# Shaping a Helical Minibinder for a PIN Domain

The starting design is an 81-residue minibinder that lays its second and third helices against a largely helical surface of a PIN domain-containing protein from Pedobacter. All structures and binding effects here are computed and would need confirming by experiment.

Target: MTLLLDTNIILDIILVREPFFQDSSKIFELIDGTIIKRCITASSITDIYYIVKKNSGHSNAISFIESLIITVDPLNVNRDTITLALHSNFSDFEDAVQSASAELNNVDFIISRNTKDFTAGKIPAQTPTDFLKKHKNN

Starting design: GRRQLREIRRKIDELAREIRRLDEEDEEVDESILEGLKEVKRMVDEAEREGIEASEELKRAYEELKKLIFDGFAKRVERHQ

This is the structural model for those sequences.
Amino acid sequence: MTLLLDTNIILDIILVREPFFQDSSKIFELIDGTIIKRCITASSITDIYYIVKKNSGHSNAISFIESLIITVDPLNVNRDTITLALHSNFSDFEDAVQSASAELNNVDFIISRNTKDFTAGKIPAQTPTDFLKKHKNN
Amino acid sequence: GRRQLREIRRKIDELAREIRRLDEEDEEVDESILEGLKEVKRMVDEAEREGIEASEELKRAYEELKKLIFDGFAKRVERHQ
């Protein structure tokens, strides 16, 4: 099973943002019985870099990102990704690119706090809470 | 298993113990832990290229190690914000 993690899922964890911290953290605890592949976009990585750098400095941001990309897989964004996003019905282009990346990389679910942002795409989005309810007992 | 898989498992277990010790002592993970993970990843990637099939137990241990290191660096980020 392959999940695309929205940027805020990672930020909720590293910034300990309540009330989302616990369920976002549990997405990383799903190693029981099923190998869950976790993915992230390159744009999410750059967003995370800038936020961590601002709060904790460049060196800490680089070290965190090095640990992150071993734990989650960066998805490719190429011409096909952008082309698919440009022809979508999304009103937010960044969301269009995330949805296109998920589709082209055979992602099963986008994990996001704002699932309504992805309703125009083919890949279903779920909150951490809803995903855990539906898949925790599988 | 193969000698390579035993070496991978030994390194995974060694790093996991060190991370848990650091957590118990309220110490931060550092770049030596990250370098250890990079070495395990290199060894795992090499075994895969050679067609060596890892057991489910080894795969689980590797996933658990990745989570421990992620949590360690996430805690370090939070501590220094």
């Amino acid at each position: 099973m392959t999940l695309l993690l929205d940027t805020n899922i990672i930020l909720d964890i590293i910034l300990v943002r309540e009330p989302f911290f616990q369920d976002s953290s549990k997405i990383f605890e799903l190693i029981d019985g099923t190998i869950i592949k976790r993915c992230i976009t390159a744009s999410s990585i750059t967003d995370i870099y800038y936020i961590v750098k601002k709060n904790s400095g460049h060196s800490n941001a680089i070290s965190f990102i090095e640990s992150l990309i071993i734990t989650v897989d960066p998805l490719n964004v190429n011409r096909d990704t952008i082309t698919l996003a440009l022809h979508s019905n999304f009103s937010d282009f960044e969301d269009a690119v995330q949805s296109a990346s998920a589709e082209l990389n055979n992602v099963d679910f986008i994990i996001s706090r704002n699932t309504k942002d992805f309703t125009a795409g083919k890949i279903p989005a779920q909150t951490p809470t809803d995903f855990l309810k539906k898949h925790k007992n599988n | 298993g193969r000698r390579q898989l035993r070496e991978i498992r030994r390194k995974i277990d060694e790093l996991a113990r060190e991370i848990r010790r650091l957590d118990e002592e309220d110490e931060e993970v550092d770049e030596s832990i990250l370098e250890g993970l990079k070495e395990v990843k290199r060894m795992v990637d090499e075994a895969e290229r050679e067609g060596i099939e890892a057991s489910e137990e080894l795969k689980r241990a590797y996933e658990e190690l990745k989570k421990l290191i992620f949590d360690g660096f996430a805690k370090r980020v939070e501590r220094h914000q």

From binder helix 3, Phe70, Phe73 and Val77 gather around target Phe64 and its neighbors. From helix 2, Leu34 and Leu37 cover parts of the target between Ser63 and Ile70, flanked by polar contacts. Each candidate is built from and compared with the reference, the best design so far, which at first is the starting design.

## Helix 3 and the C-terminus

For lysine 66 to tyrosine, the predicted binding verdict is unfavorable. Binder Lys66 rests against target Ile70 and Thr71, with a backbone hydrogen bond to the latter. A rigid ring may fit here less well than a flexible chain, but the candidate cannot be placed reliably.

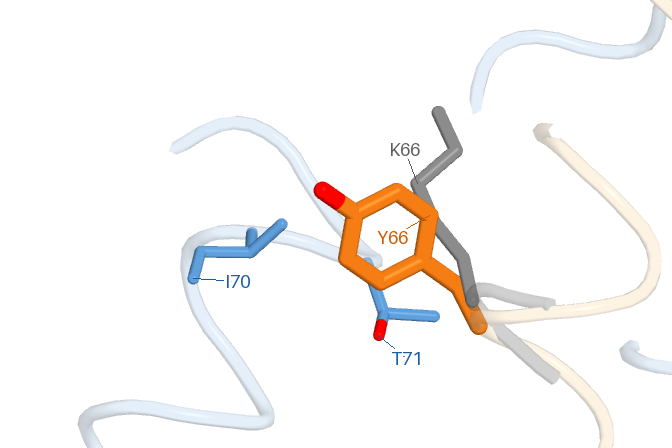
Lysine 66 to tyrosine on the reference pose near target Ile70 and Thr71, with the old side chain gray, the new one orange and target residues blue. In every panel, a dashed line is a polar contact in that particular model; some don't hold up in repeat predictions, and the text doesn't count them.

Changing valine 77 to histidine leaves predicted affinity about level. Binder Val77 meets target Val52 and Phe64 and makes a backbone hydrogen bond to Ser56. Histidine comes with a different pose, contacting target Gly33, Ile70 and Thr71 and hydrogen bonding to Arg38 and the Ile70 backbone. This arrangement offers no clear advantage, so valine stays.

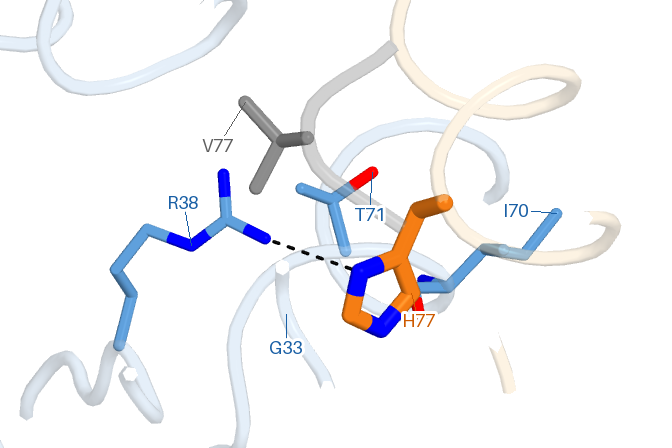
Valine 77 to histidine in the new pose, with target Gly33, Arg38, Ile70 and Thr71.

The histidine 80 to glutamine candidate is predicted to be the weaker binder. Binder His80, at the end of helix 3, only grazes target Asn55, Ser56 and Asn60. Glutamine yields no dependable pose, and such light contacts do not explain the loss.

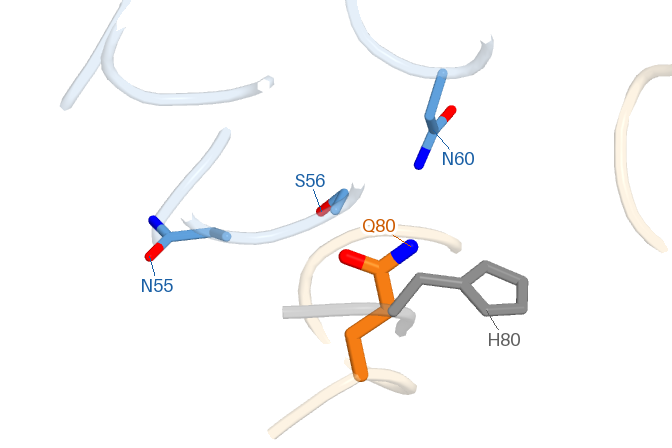
Histidine 80 to glutamine on the reference pose, with target Asn55, Ser56 and Asn60.

The modelled effect of histidine 80 to arginine is detrimental, and the binder's placement is again uncertain. Since a neutral and a positive replacement both fall behind, charge alone is an unlikely cause.

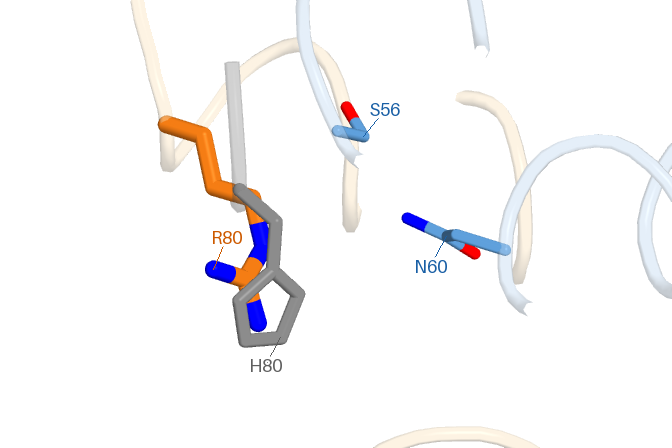
Histidine 80 to arginine on the reference pose, with target Ser56 and Asn60.

For lysine 66 to threonine, the computed verdict is unfavorable. No trustworthy pose emerges. Threonine is short, branched near the backbone and a poor helix former, so it may not reproduce lysine's fit against target Ile70 and Thr71.

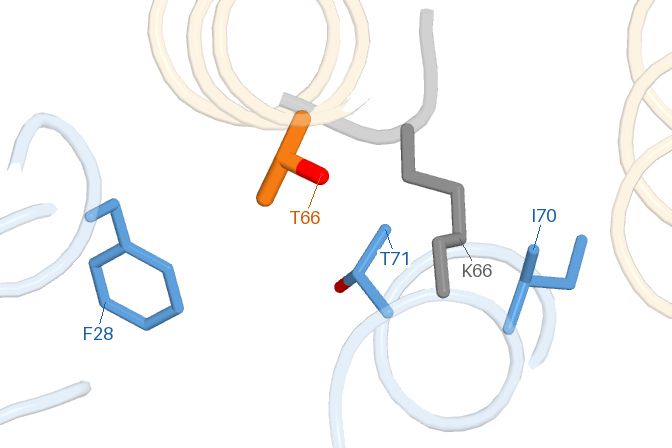
Lysine 66 to threonine, with target Phe28, Ile70 and Thr71.

Changing arginine 76 to histidine brings a predicted loss of affinity. Binder Arg76 hydrogen bonds to target Asn60. The shorter histidine may not reach this partner, although its position remains unresolved.

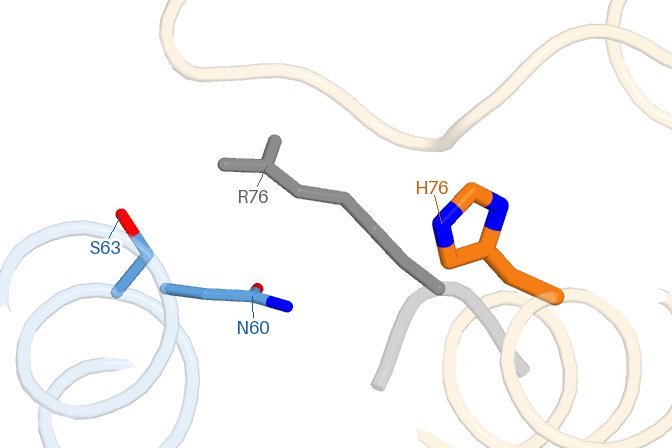
Arginine 76 to histidine on the reference pose, with target Asn60 and Ser63.

The glutamine 81 to threonine candidate is expected to be the stronger binder. In the binder's terminal loop, both residues lie against target Asn55, so the contacts give no clear reason. Perhaps the compact threonine surrenders less freedom on binding. This candidate becomes the reference.

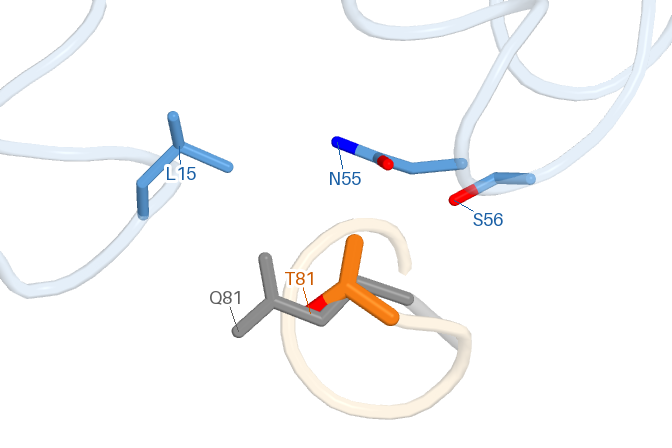
Glutamine 81 to threonine, with target Leu15, Asn55 and Ser56.

## Along the target helix from Ser63 to Thr71

The predicted effect of lysine 38 to arginine is strongly detrimental. Binder Lys38, on helix 2, forms a salt bridge with target Glu66, whereas the arginine candidate has no reliable placement. Both residues are positive, which suggests that the reach or shape of the charged group matters too.

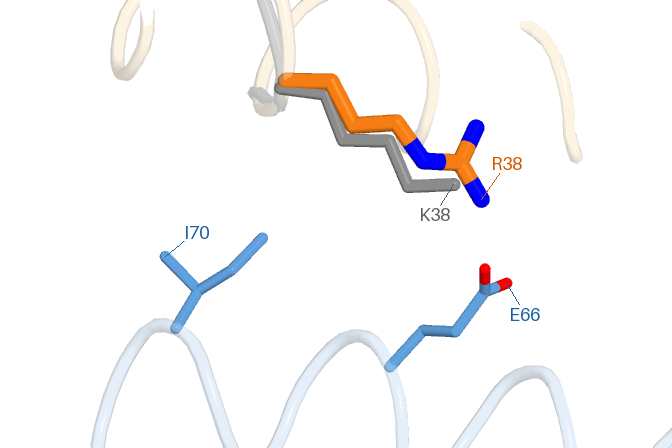
Lysine 38 to arginine on the reference pose, with target Glu66 and Ile70.

For lysine 41 to asparagine, the computed verdict is neutral. Binder Lys41 leans from helix 2 onto target Ile70, while asparagine holds no lasting contact. Binder Phe73 also loses its packing against target Phe64, and binder Val77 its backbone hydrogen bond to target Ser56. These contacts appear dispensable in this candidate, but with nothing gained, lysine stays.

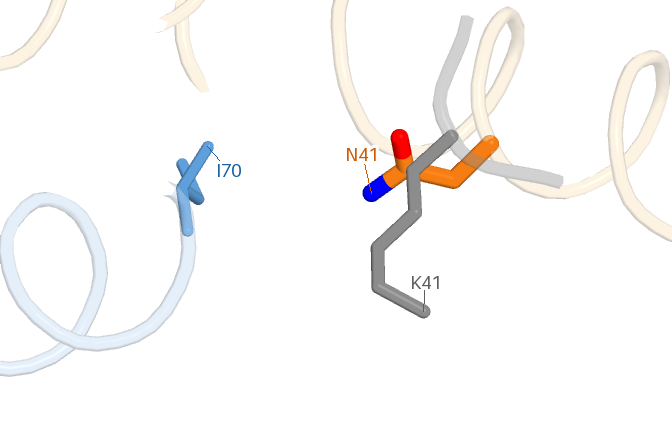
Lysine 41 to asparagine, with target Ile70.

Changing lysine 66 to tryptophan gives a large predicted loss of affinity. In the current reference, binder Lys66 contacts target Ile70. Tryptophan, like tyrosine, leaves the pose in doubt, consistent with a site ill suited to bulky rings.

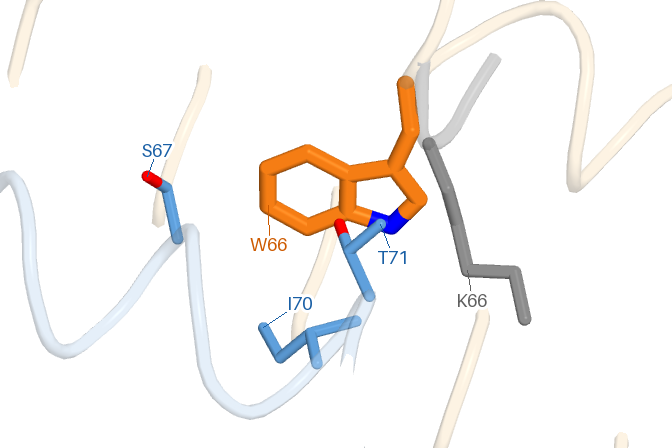
Lysine 66 to tryptophan on the reference pose, with target Ser67, Ile70 and Thr71.

The leucine 34 to histidine candidate is predicted to bind far more weakly. Binder Leu34 nestles against target Ser63, Glu66 and Ser67, whose carbon atoms offer packing surface despite their polar tips. A flat, polar ring may fit that surface poorly, and no convincing pose is found.

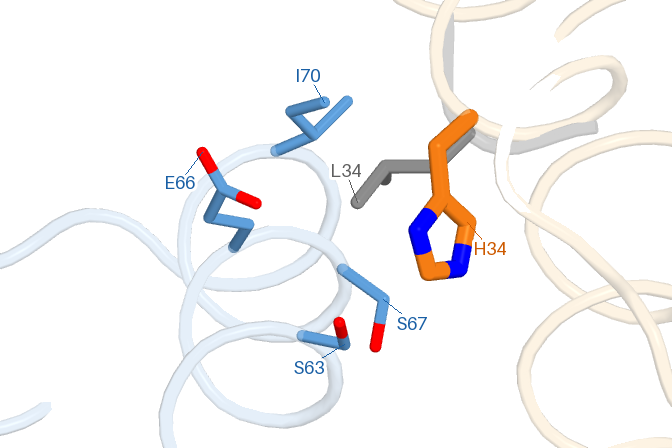
Leucine 34 to histidine on the reference pose, with target Ser63, Glu66, Ser67 and Ile70.

The modelled effect of lysine 66 to aspartate is detrimental. The binder shifts, and Asp66 trades lysine's contact with target Ile70 for packing against Phe28 and Thr71, a hydrogen bond to Thr71 and a salt bridge with target Arg38. Binder Lys38 and Lys41 gain packing as well. However, binder Glu31 and Arg76 lose their respective hydrogen bonds to target Ser63 and Asn60, and binder Lys67 leaves target Phe28. An attractive new charge pair apparently need not repay what a shifted pose gives up.

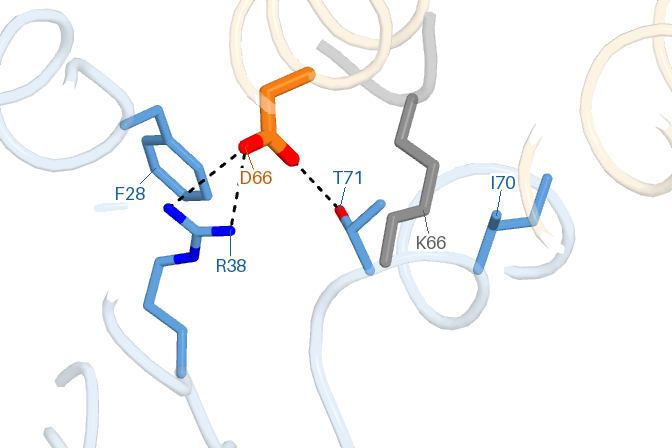
Lysine 66 to aspartate, with target Phe28, Arg38, Ile70 and Thr71.

For leucine 34 to tyrosine, the predicted verdict is strongly unfavorable. Leucine's seat on target Ser63, Glu66 and Ser67 gives way to an uncertain pose. Together with histidine, this suggests a preference for a compact aliphatic side chain over a ring.

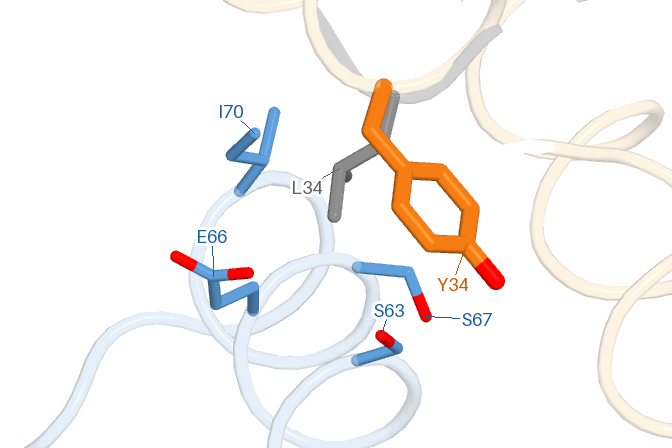
Leucine 34 to tyrosine on the reference pose, with target Ser63, Glu66, Ser67 and Ile70.

## Helix 3 beside target Asn60 and Phe64

Changing arginine 76 to tyrosine brings a steep fall in predicted affinity. In this reference, binder Arg76 hydrogen bonds to both Asn60 and Ser63 of the target. The tyrosine candidate cannot be positioned with confidence. Like histidine, tyrosine probably cannot imitate a flexible arm tipped with several hydrogen bond donors.

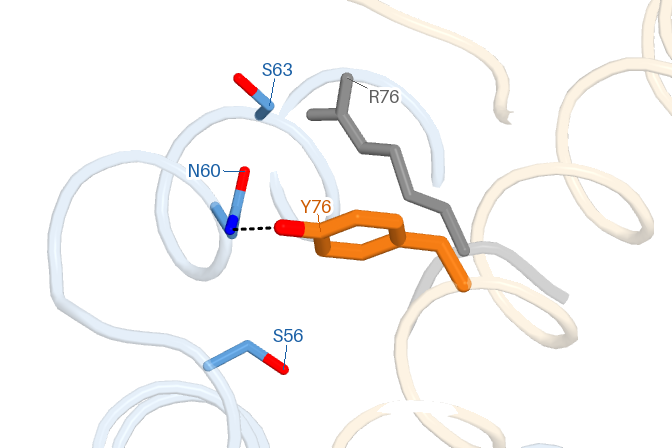
Arginine 76 to tyrosine, with target Ser56, Asn60 and Ser63.

The valine 77 to histidine candidate, now built alongside binder Thr81, is predicted to be the weaker binder. Valine's contacts with target Val52, Phe64 and Ser56 disappear in a different pose, where histidine touches target Asp32 and Gly33 and hydrogen bonds to the backbone of Ile31 and Gly33. In both backgrounds histidine leaves valine's hydrophobic patch, and the alternative pose seems at best to break even.

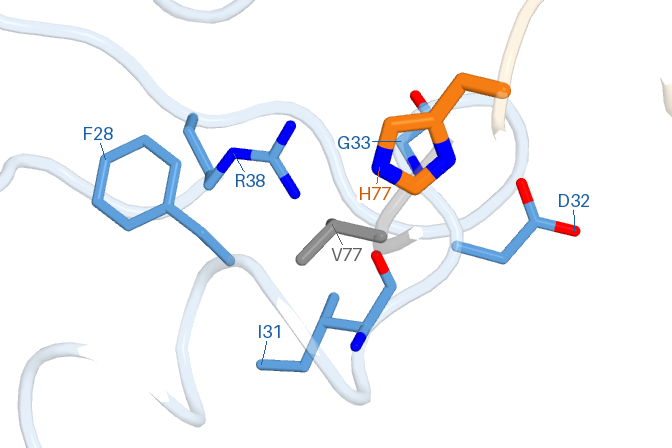
Valine 77 to histidine in the new pose, with target Phe28, Ile31, Asp32, Gly33 and Arg38.

## The surfaces at target Ile70 and Val16

The computed effect of leucine 37 to tryptophan is strongly favorable. Both side chains reach from helix 2 to target Ile70, but the broad indole may bury it more fully. Elsewhere, binder Ile69 now meets target Ile70, and binder Glu63 meets target Ile35. Binder Lys41 leaves Ile70, while binder Arg76 and Val77 lose their respective hydrogen bonds to target Ser63 and Ser56. Improved packing plausibly outweighs these losses, and the candidate becomes the reference.

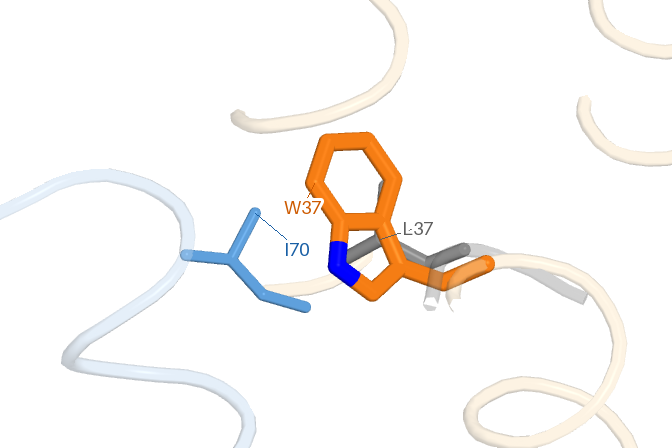
Leucine 37 to tryptophan, with target Ile70.

For glutamate 78 to alanine, the predicted verdict is favorable. Binder Glu78, on helix 3, presses against target Val16, whereas alanine only brushes Ile14 and Val16. The benefit may come from removing a charge beside nonpolar residues, or from alanine's strong preference for helices. The substitution is kept.

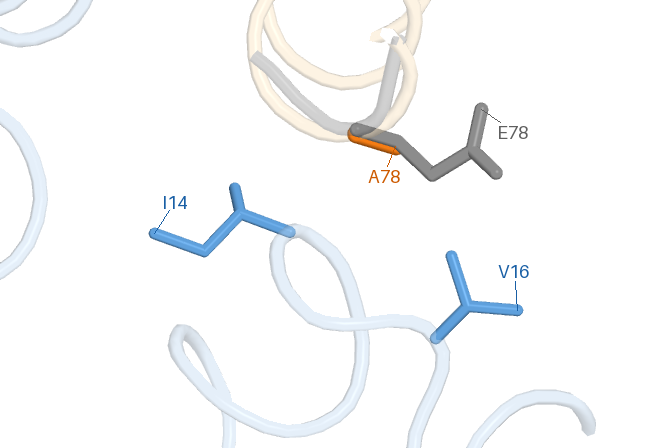
Glutamate 78 to alanine, with target Ile14 and Val16.

## The whole interface

The best design combines leucine 37 to tryptophan, glutamate 78 to alanine and glutamine 81 to threonine. It is predicted to bind far better than the start, with a confidently modelled interface.

Final design: GRRQLREIRRKIDELAREIRRLDEEDEEVDESILEGWKEVKRMVDEAEREGIEASEELKRAYEELKKLIFDGFAKRVARHT

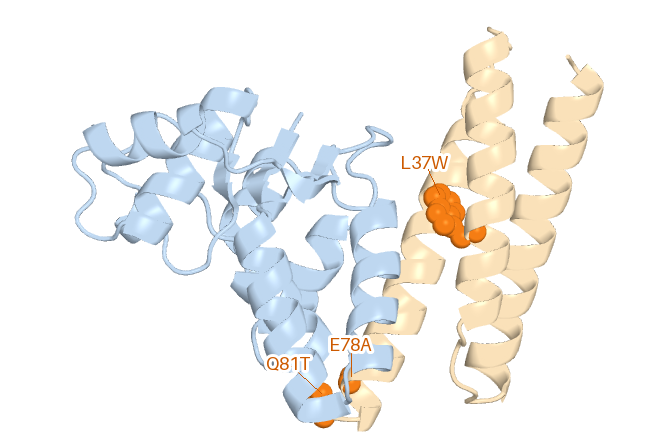
The final complex, with the target pale blue, the binder pale orange and side chains that differ from the start as orange spheres.

The predictions favor a hydrophobic center with polar contacts around it. Binder Phe70, Phe73 and Val77 surround target Phe64, with Phe70 also reaching Ile13, Phe28, Leu68 and Thr71, although no candidate tests either phenylalanine. Target Ile70 is best covered by a large aromatic at binder position 37, alongside Lys66 and Ile69. Compact aliphatic side chains suit binder positions 34 and 77.

Around this center, the predictions favor binder Lys38 opposite target Glu66 and binder Arg76 opposite target Asn60, with alanine at 78, histidine at 80 and threonine at 81. Binder position 41 tolerates asparagine in the one background tried. The predictions discourage rings at binder positions 34, 66 and 76, short polar residues at 66, arginine at 38 and histidine at 77. Each position needs a side chain suited to its own patch of target, since the same tryptophan that helps greatly at 37 is very costly at 66.